Side-chain replacements in a minibinder against a DUF4326 domain-containing protein

The target, a DUF4326 domain-containing protein, has the sequence MMPQRIQRQRSKGWRMPEGAVYVGRPTKWGNPFVVGEVYDRLHYRSKTMSGAKDLRVRDRAHAVDLYRRWLNGTAHHLNAFNPPTEREIRRHLLGHDLVCWCPPGPCHADVLLEIANGGGPQ

The starting binder has the sequence MLFDVLTDEEARILKKVMNDYGFGEKYVRNAFPAAYESYIDVGISEREFAYKFLKSLIEVILEHMDLDEEERRKLEEILRRLERVLRGYQ

Predicted structure:
């Protein structure tokens, strides 16, 4: 059975499923790119002032795209952890259901599932 | 120790809320050293990072959990103190 993403419930009394791993903030697995926040000061300092709003994380799909790019070294976040490596992701998350807050739709936990279980290079 | 930066009362409040909402103390204690070792600022002290970690944890709880008014009020008070302490490190 393939490991799955599980949405945490908000109510008192909910319990983490046995064997599942929470991958939200403040853990090192969390997505540092938060919808509505500025994510890249280097783009903010661009010569084109018209681009200032484009430095903001627009929506959940954008946050997940930035997370993928952060993991592969093509996006940066100045007040975050060092990105987990593929080896770390596989070592700790292989075979585990992953728990986050995200409702159905784009989520950084899906990226972690993909890397941990779906297809490393060797 | 992670919770040593809190008063005894603050620690009791936070741990109770964590346990009641499925955010058990064991998970948080296990996550903390890994987060500290992975933090981008290699010069940060463990004590300063503990404040940052707990601030982020409380923010997540306040944002996502269906807290009652008393739970919310108590956690907001702790958060304000952590923010004051962290301003002193700047």
């Amino acid at each position: 059975m393939m490991p799955q993403r599980i949405q945490r419930q908000r109510s008192k009394g909910w319990r983490m499923p046995e064997g599942a791993v929470y991958v939200g903030r403040p853990t090192k697995w969390g997505n540092p790119f938060v919808v509505g926040e500025v994510y890249d000061r280097l783009h903010y300092r661009s010569k084109t002032m018209s681009g200032a709003k484009d430095l903001r994380v627009r929506d959940r799909a954008h946050a997940v795209d930035l997370y993928r790019r952060w993991l592969n070294g093509t996006a940066h976040h100045l007040n975050a952890f060092n990105p987990p490596t593929e080896r770390e992701i596989r070592r700790h998350l292989l075979g585990h259901d992953l728990v986050c807050w995200c409702p159905p739709g784009p989520c950084h936990a899906d990226v972690l599932l993909e890397i941990a279980n779906g297809g490393g290079p060797q | 120790m992670l919770f040593d930066v809190l008063t005894d009362e603050e620690a009791r409040i936070l741990k109770k809320v964590m346990n009641d909402y499925g955010f058990g103390e064991k998970y948080v204690r296990n996550a903390f050293p890994a987060a500290y070792e992975s933090y981008i600022d290699v010069g940060i002290s463990e004590r300063e990072f503990a404040y940052k970690f707990l601030k982020s944890l409380i923010e997540v709880i306040l944002e996502h959990m269906d807290l009652d008014e008393e739970e919310r009020r108590k956690l907001e008070e702790i958060l304000r103190r952590l923010e004051r302490v962290l301003r002193g490190y700047q």

Every structure described here is a computed model of binder and target together, so every outcome is a prediction rather than a measurement.

The first variant, Leu57→Phe, ranks about the same as the starting design, which remains the incumbent. In the binder's third helix, either side chain rests against target Pro26. A proline ring offers a nonpolar surface that appears to accept an aliphatic or an aromatic partner, with no evident reward for extra size.

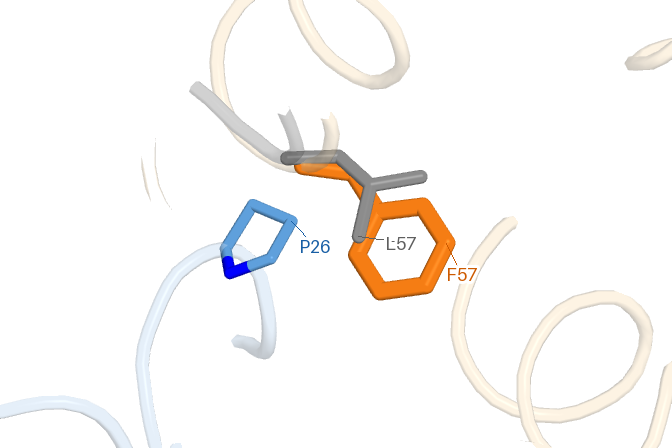
Leu57→Phe beside target Pro26, with the old side chain gray, the new one orange and the target's residues blue. Only one of the repeated predictions is pictured each time, with dashes for its possible hydrogen bonds; only those that persist from model to model count as bonds in the text.

Ala31→His + Leu57→Arg ranks far worse. Ala31, in the second helix, only grazes target Thr27, while Leu57 covers target Pro26. The variant yields no reliable bound arrangement, so its contacts cannot be read. Arginine would bring a positive charge to a nonpolar patch next to target Arg25, and histidine needs more room than alanine; either could be responsible.

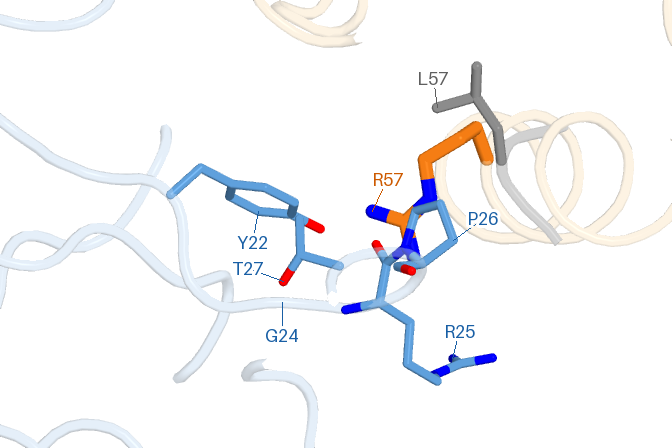
Leu57→Arg, overlaid on the incumbent's pose, near target Arg25, Pro26 and Thr27.

Ala31→Pro on its own ranks worse. The faint contact with target Thr27 persists, and binder Ser56 now meets target Pro26, but binder Ser38 loses its packing on target Lys28 and Phe81 and a backbone hydrogen bond to Asn82. Proline cannot donate a helical hydrogen bond, so it may distort the second helix and displace residues farther along.

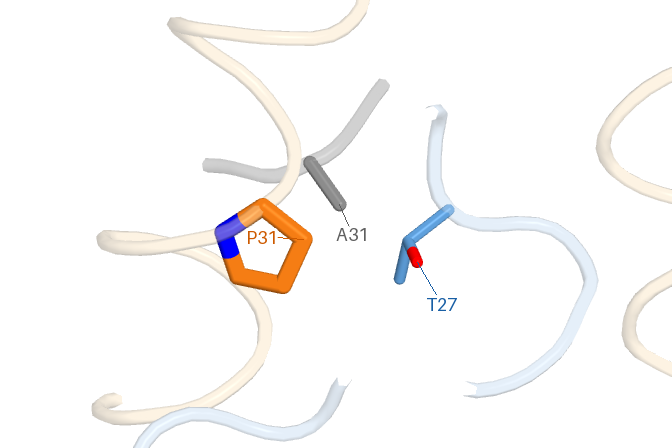
Ala31→Pro next to target Thr27.

With Asn19→Asp + Asp66→Ser, the ranking is essentially unchanged. Position 19, in the first helix, has no lasting target contact in either form. In the loop after the third helix, Ser66 lies against target Arg10 and shares a backbone hydrogen bond with it, just as aspartate does. That bond needs no particular side chain, which may explain the tolerance.

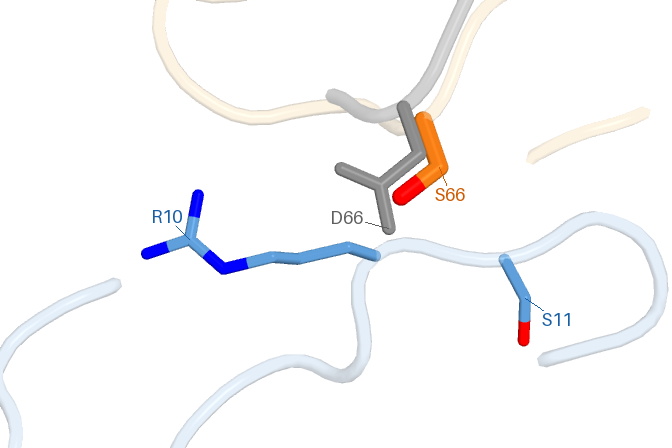
Asp66→Ser beside target Arg10 and Ser11.

Ser38→Asn + Glu63→Leu ranks worse. At the end of the second helix, Asn38 adds a hydrogen bond to the backbone of target Asn82 but gives up serine's contact with target Phe81. In the third helix, Glu63 forms a salt bridge with target Arg25, whereas uncharged leucine only brushes that residue and Arg10. Both losses are plausible costs, and the pairing leaves their shares unknown.

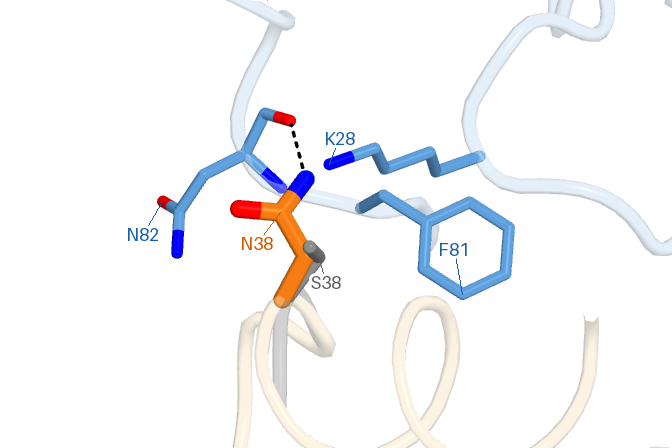
Ser38→Asn among target Lys28, Phe81 and Asn82.

The single replacement His64→Arg also ranks worse. At the end of the third helix, both residues pack on target Trp101 and hydrogen-bond to target Arg10 through their backbone. The differences lie elsewhere: despite some new contacts, binder Ala35 and Ser38 leave target Phe81, and Ser38 leaves Lys28 too. A long cation may sit poorly beside Arg10 and shift the whole binder.

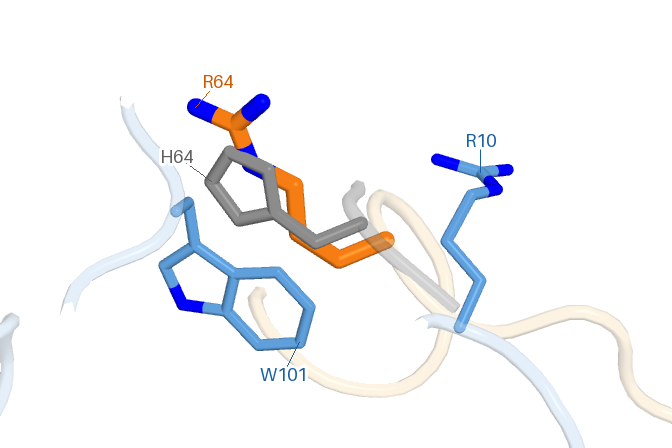
His64→Arg near target Arg10 and Trp101.

Phe49→Trp ranks far worse. Phe49 reaches from the third helix to target Phe81, but tryptophan makes no stable contact with the target. Binder Ala35 and Ser38 lose Phe81 as well, and Ser38 again loses target Lys28. The three binder residues seem to form a close-fitting pocket for the target's ring, which the larger indole disrupts.

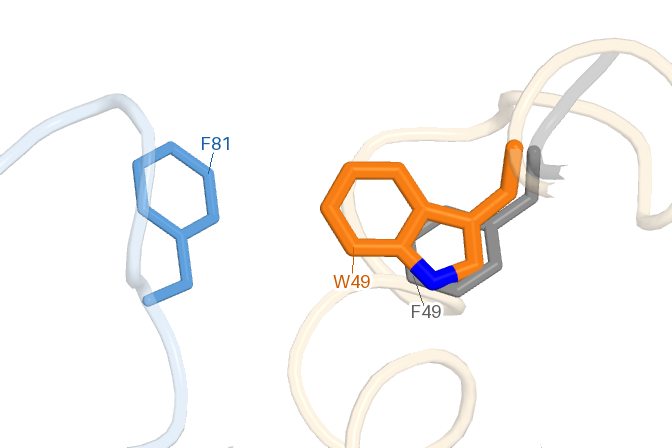
Phe49→Trp beside target Phe81.

The variant Tyr21→Gln + Val60→Pro ranks far worse than the incumbent. At the end of the first helix, Gln21 keeps the backbone hydrogen bond to target Arg8 but not tyrosine's packing on Ser11 and Lys12. Pro60 scarcely reaches target Arg25 and Trp101, both of which valine packs against, and it may bend the third helix. A few contacts form elsewhere, while binder Ala35 and Ser38 again lose target Phe81. The damage cannot be assigned to one replacement.

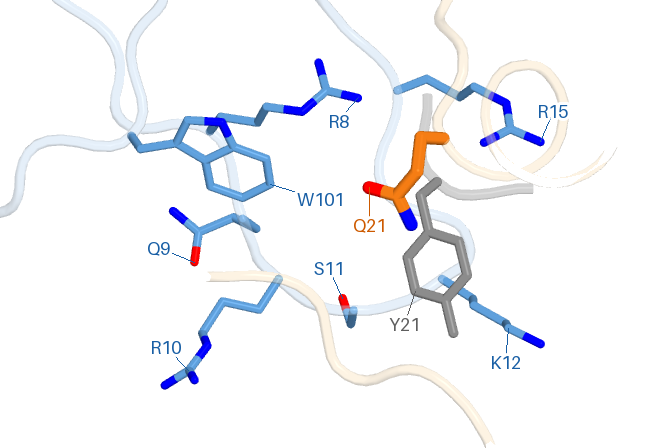
Tyr21→Gln near target Arg8, Ser11 and Lys12.

Val60→Tyr + Glu71→Gln likewise ranks far worse. In the incumbent, Val60 fits against target Arg25 and Trp101, and Glu71, in the fourth helix, forms a salt bridge with target Lys12. No dependable complex emerges for the variant. Tyrosine may be too bulky for valine's place, and glutamine lacks the charge for the bridge, but neither explanation is tested alone.

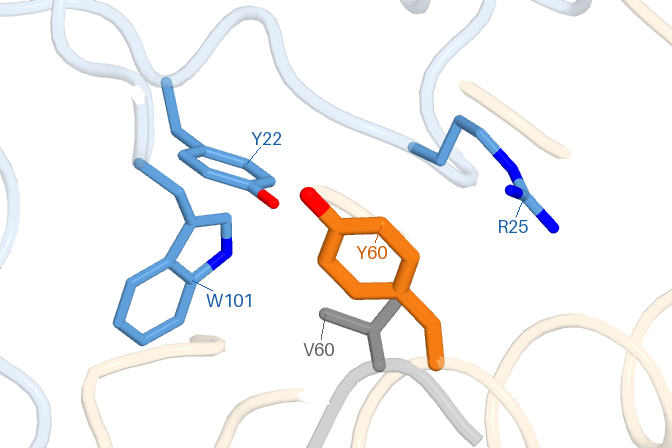
Val60→Tyr among target Tyr22, Arg25 and Trp101.

Phe23→Tyr, which adds just a hydroxyl group, ranks worse. From the loop after the first helix, phenylalanine packs on target Arg8 and Tyr22. Tyrosine keeps Tyr22 and gains a hydrogen bond to the backbone of target Arg25, but loses Arg8. The new bond apparently does not repay the lost packing and the cost of taking a hydroxyl out of water.

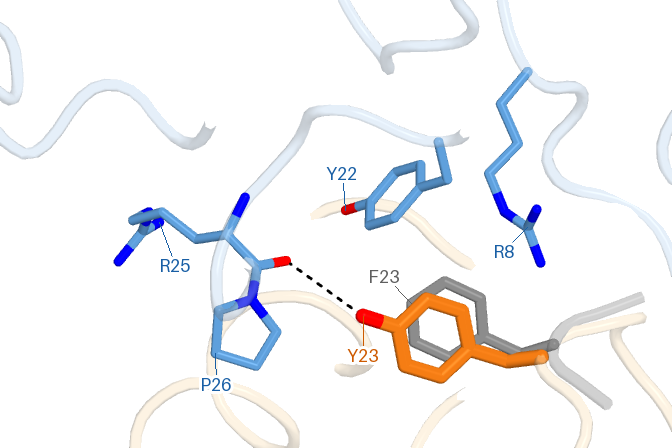
Phe23→Tyr among target Arg8, Tyr22, Arg25 and Pro26.

His64→Phe + Asp66→Gln ranks level with the incumbent and is not kept. Phe64 packs on target Trp101 as histidine does, Gln66 lies against target Arg10, and both retain their backbone hydrogen bonds to Arg10. Set beside the arginine result, this suggests that a largely uncharged ring suits position 64, while position 66 is permissive.

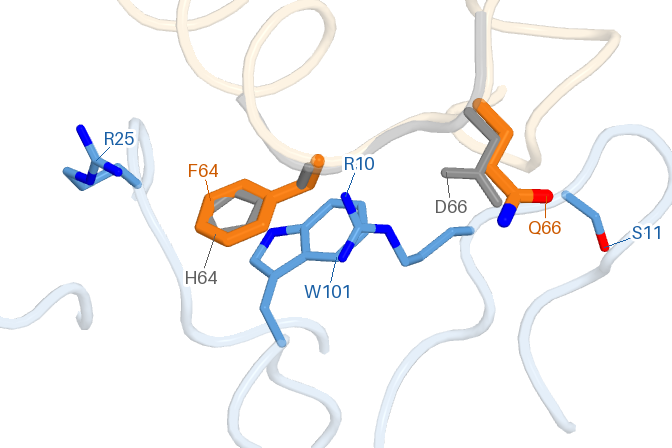
His64→Phe + Asp66→Gln near target Arg10 and Trp101.

Tyr27→Arg + Ala35→Ser, both in the second helix, makes no appreciable difference to the ranking. Arg27 preserves the contact with target Met16 and adds a hydrogen bond to the backbone of target Ala20. Ser35 is small enough to stay against target Phe81 while bonding to the backbone of target Lys28. Further packing appears at target Arg10, Pro26 and Leu78, yet a richer set of contacts does not displace the incumbent.

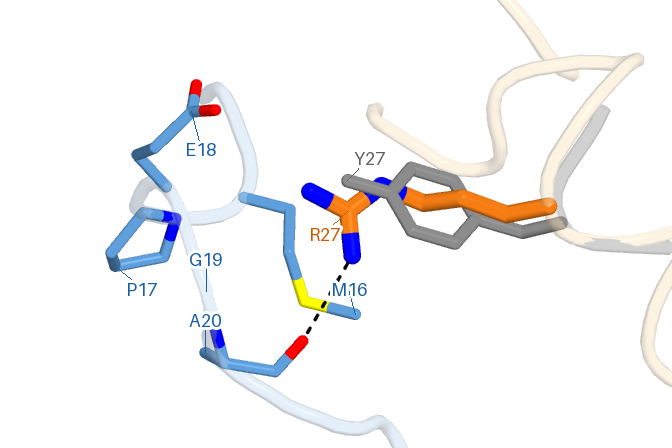
Tyr27→Arg beside the target segment from Met16 to Ala20.

Ser38→Glu ranks far worse. Glutamate still touches target Lys28 and Asn82, but it loses target Phe81 and one backbone hydrogen bond to Asn82. Binder Ala35 also leaves Phe81, and binder Ile40 loses both its packing and its backbone bond with target Ala80. Although an acid near a lysine looks attractive, this result and the asparagine variant suggest that the site has room only for a small side chain.

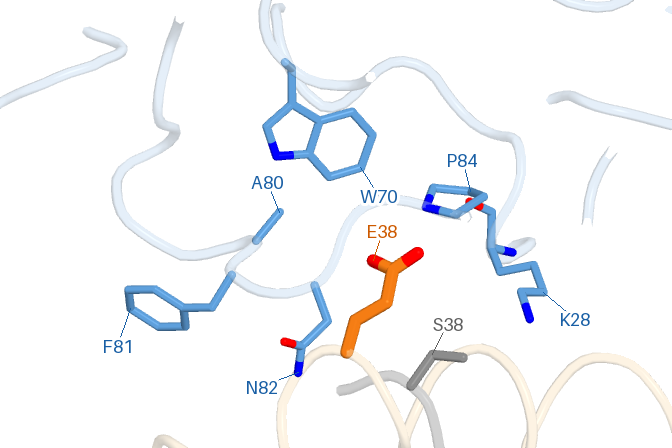
Ser38→Glu near target Lys28, Ala80, Phe81 and Asn82.

For Gly22→Gln + Glu71→Trp, the ranking is again far worse. Gly22, in the loop after the first helix, hydrogen-bonds through its backbone to target Arg8; glutamine merely skims Arg8, Trp14 and Arg15, and the backbone bond between binder Asp20 and target Gly13 disappears. Trp71 forfeits the salt bridge to target Lys12 and finds no steady substitute. Glycine may permit a close approach that a side chain obstructs, although the lost charge pair could matter too.

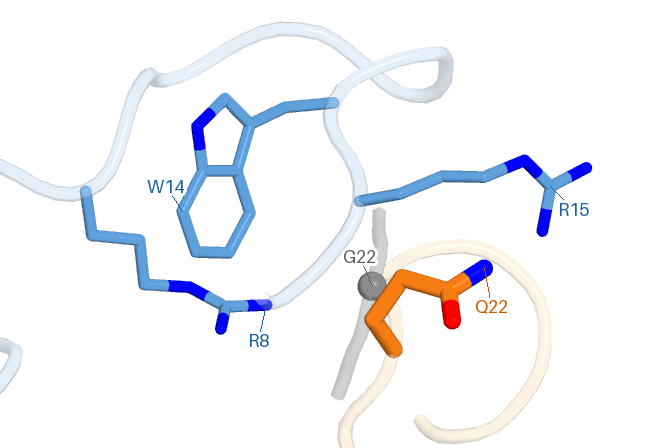
Gly22→Gln near target Arg8, Trp14 and Arg15.

Ile61→Met ranks better and becomes the incumbent. Neither residue at this third-helix position maintains contact with the target, so direct contacts do not explain the gain. Unbranched, flexible methionine may pack more comfortably within the binder or favor the helix, but that is conjecture.

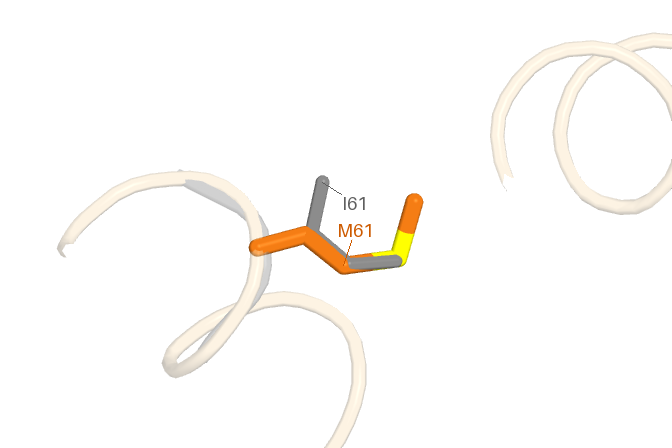
Ile61→Met, with no target residue close enough to be shown.

Added to the Met61 design, Tyr27→Glu + Asp66→Thr ranks better still and is carried forward. In this incumbent, Tyr27 has no steady target contact, and Glu27 only lightly touches target Met16 and Tyr22. Thr66 retains the packing and backbone bond with target Arg10 but drops a salt bridge that Asp66 makes to it in this model. These contacts offer no clear reason for the improvement, and neither replacement can be credited separately.

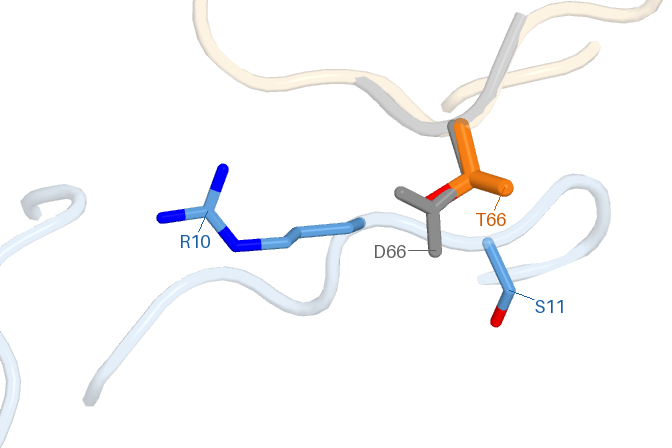
Asp66→Thr beside target Arg10 and Ser11.

The best design overall thus carries Tyr27→Glu + Ile61→Met + Asp66→Thr. It ranks far better than the starting design, and its interface is modeled with confidence. Its sequence is MLFDVLTDEEARILKKVMNDYGFGEKEVRNAFPAAYESYIDVGISEREFAYKFLKSLIEVMLEHMTLDEEERRKLEEILRRLERVLRGYQ

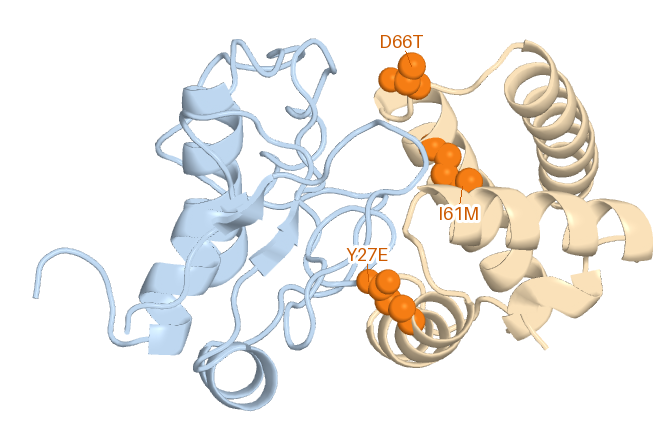
The whole final complex, with the target pale blue, the binder pale orange and the side chains that differ from the start as orange spheres.

Against this target's loops, the predictions favor close fit and preserved backbone hydrogen bonds. Target Phe81 is best served by binder Phe49 together with small residues at 35 and 38, while the backbones of binder Ser38 and Ile40 hold target Asn82 and Ala80. Target Pro26 takes nonpolar partners, binder Phe53 and leucine or phenylalanine at 57, and target Trp101 is met by binder Val60, Met65 and a ring at 64. Around target Arg8 to Trp14, the favored binder keeps Tyr21, Gly22 and Phe23. It also keeps Glu63 and Glu71 opposite target Arg25 and Lys12, although the evidence for these acids, as for Tyr21, Gly22 and Val60, comes only from paired replacements.

The models argue against larger side chains at binder positions 38 and 49, a hydroxyl on the ring at 23, arginine at 64 and proline within the contacting helices, and less certainly against arginine at 57 or bulk at 22 and 60. The predicted gains come from methionine at 61, which lacks steady target contact, and from glutamate at 27 paired with threonine at 66, two tolerant positions whose replacement leaves the central contacts in place.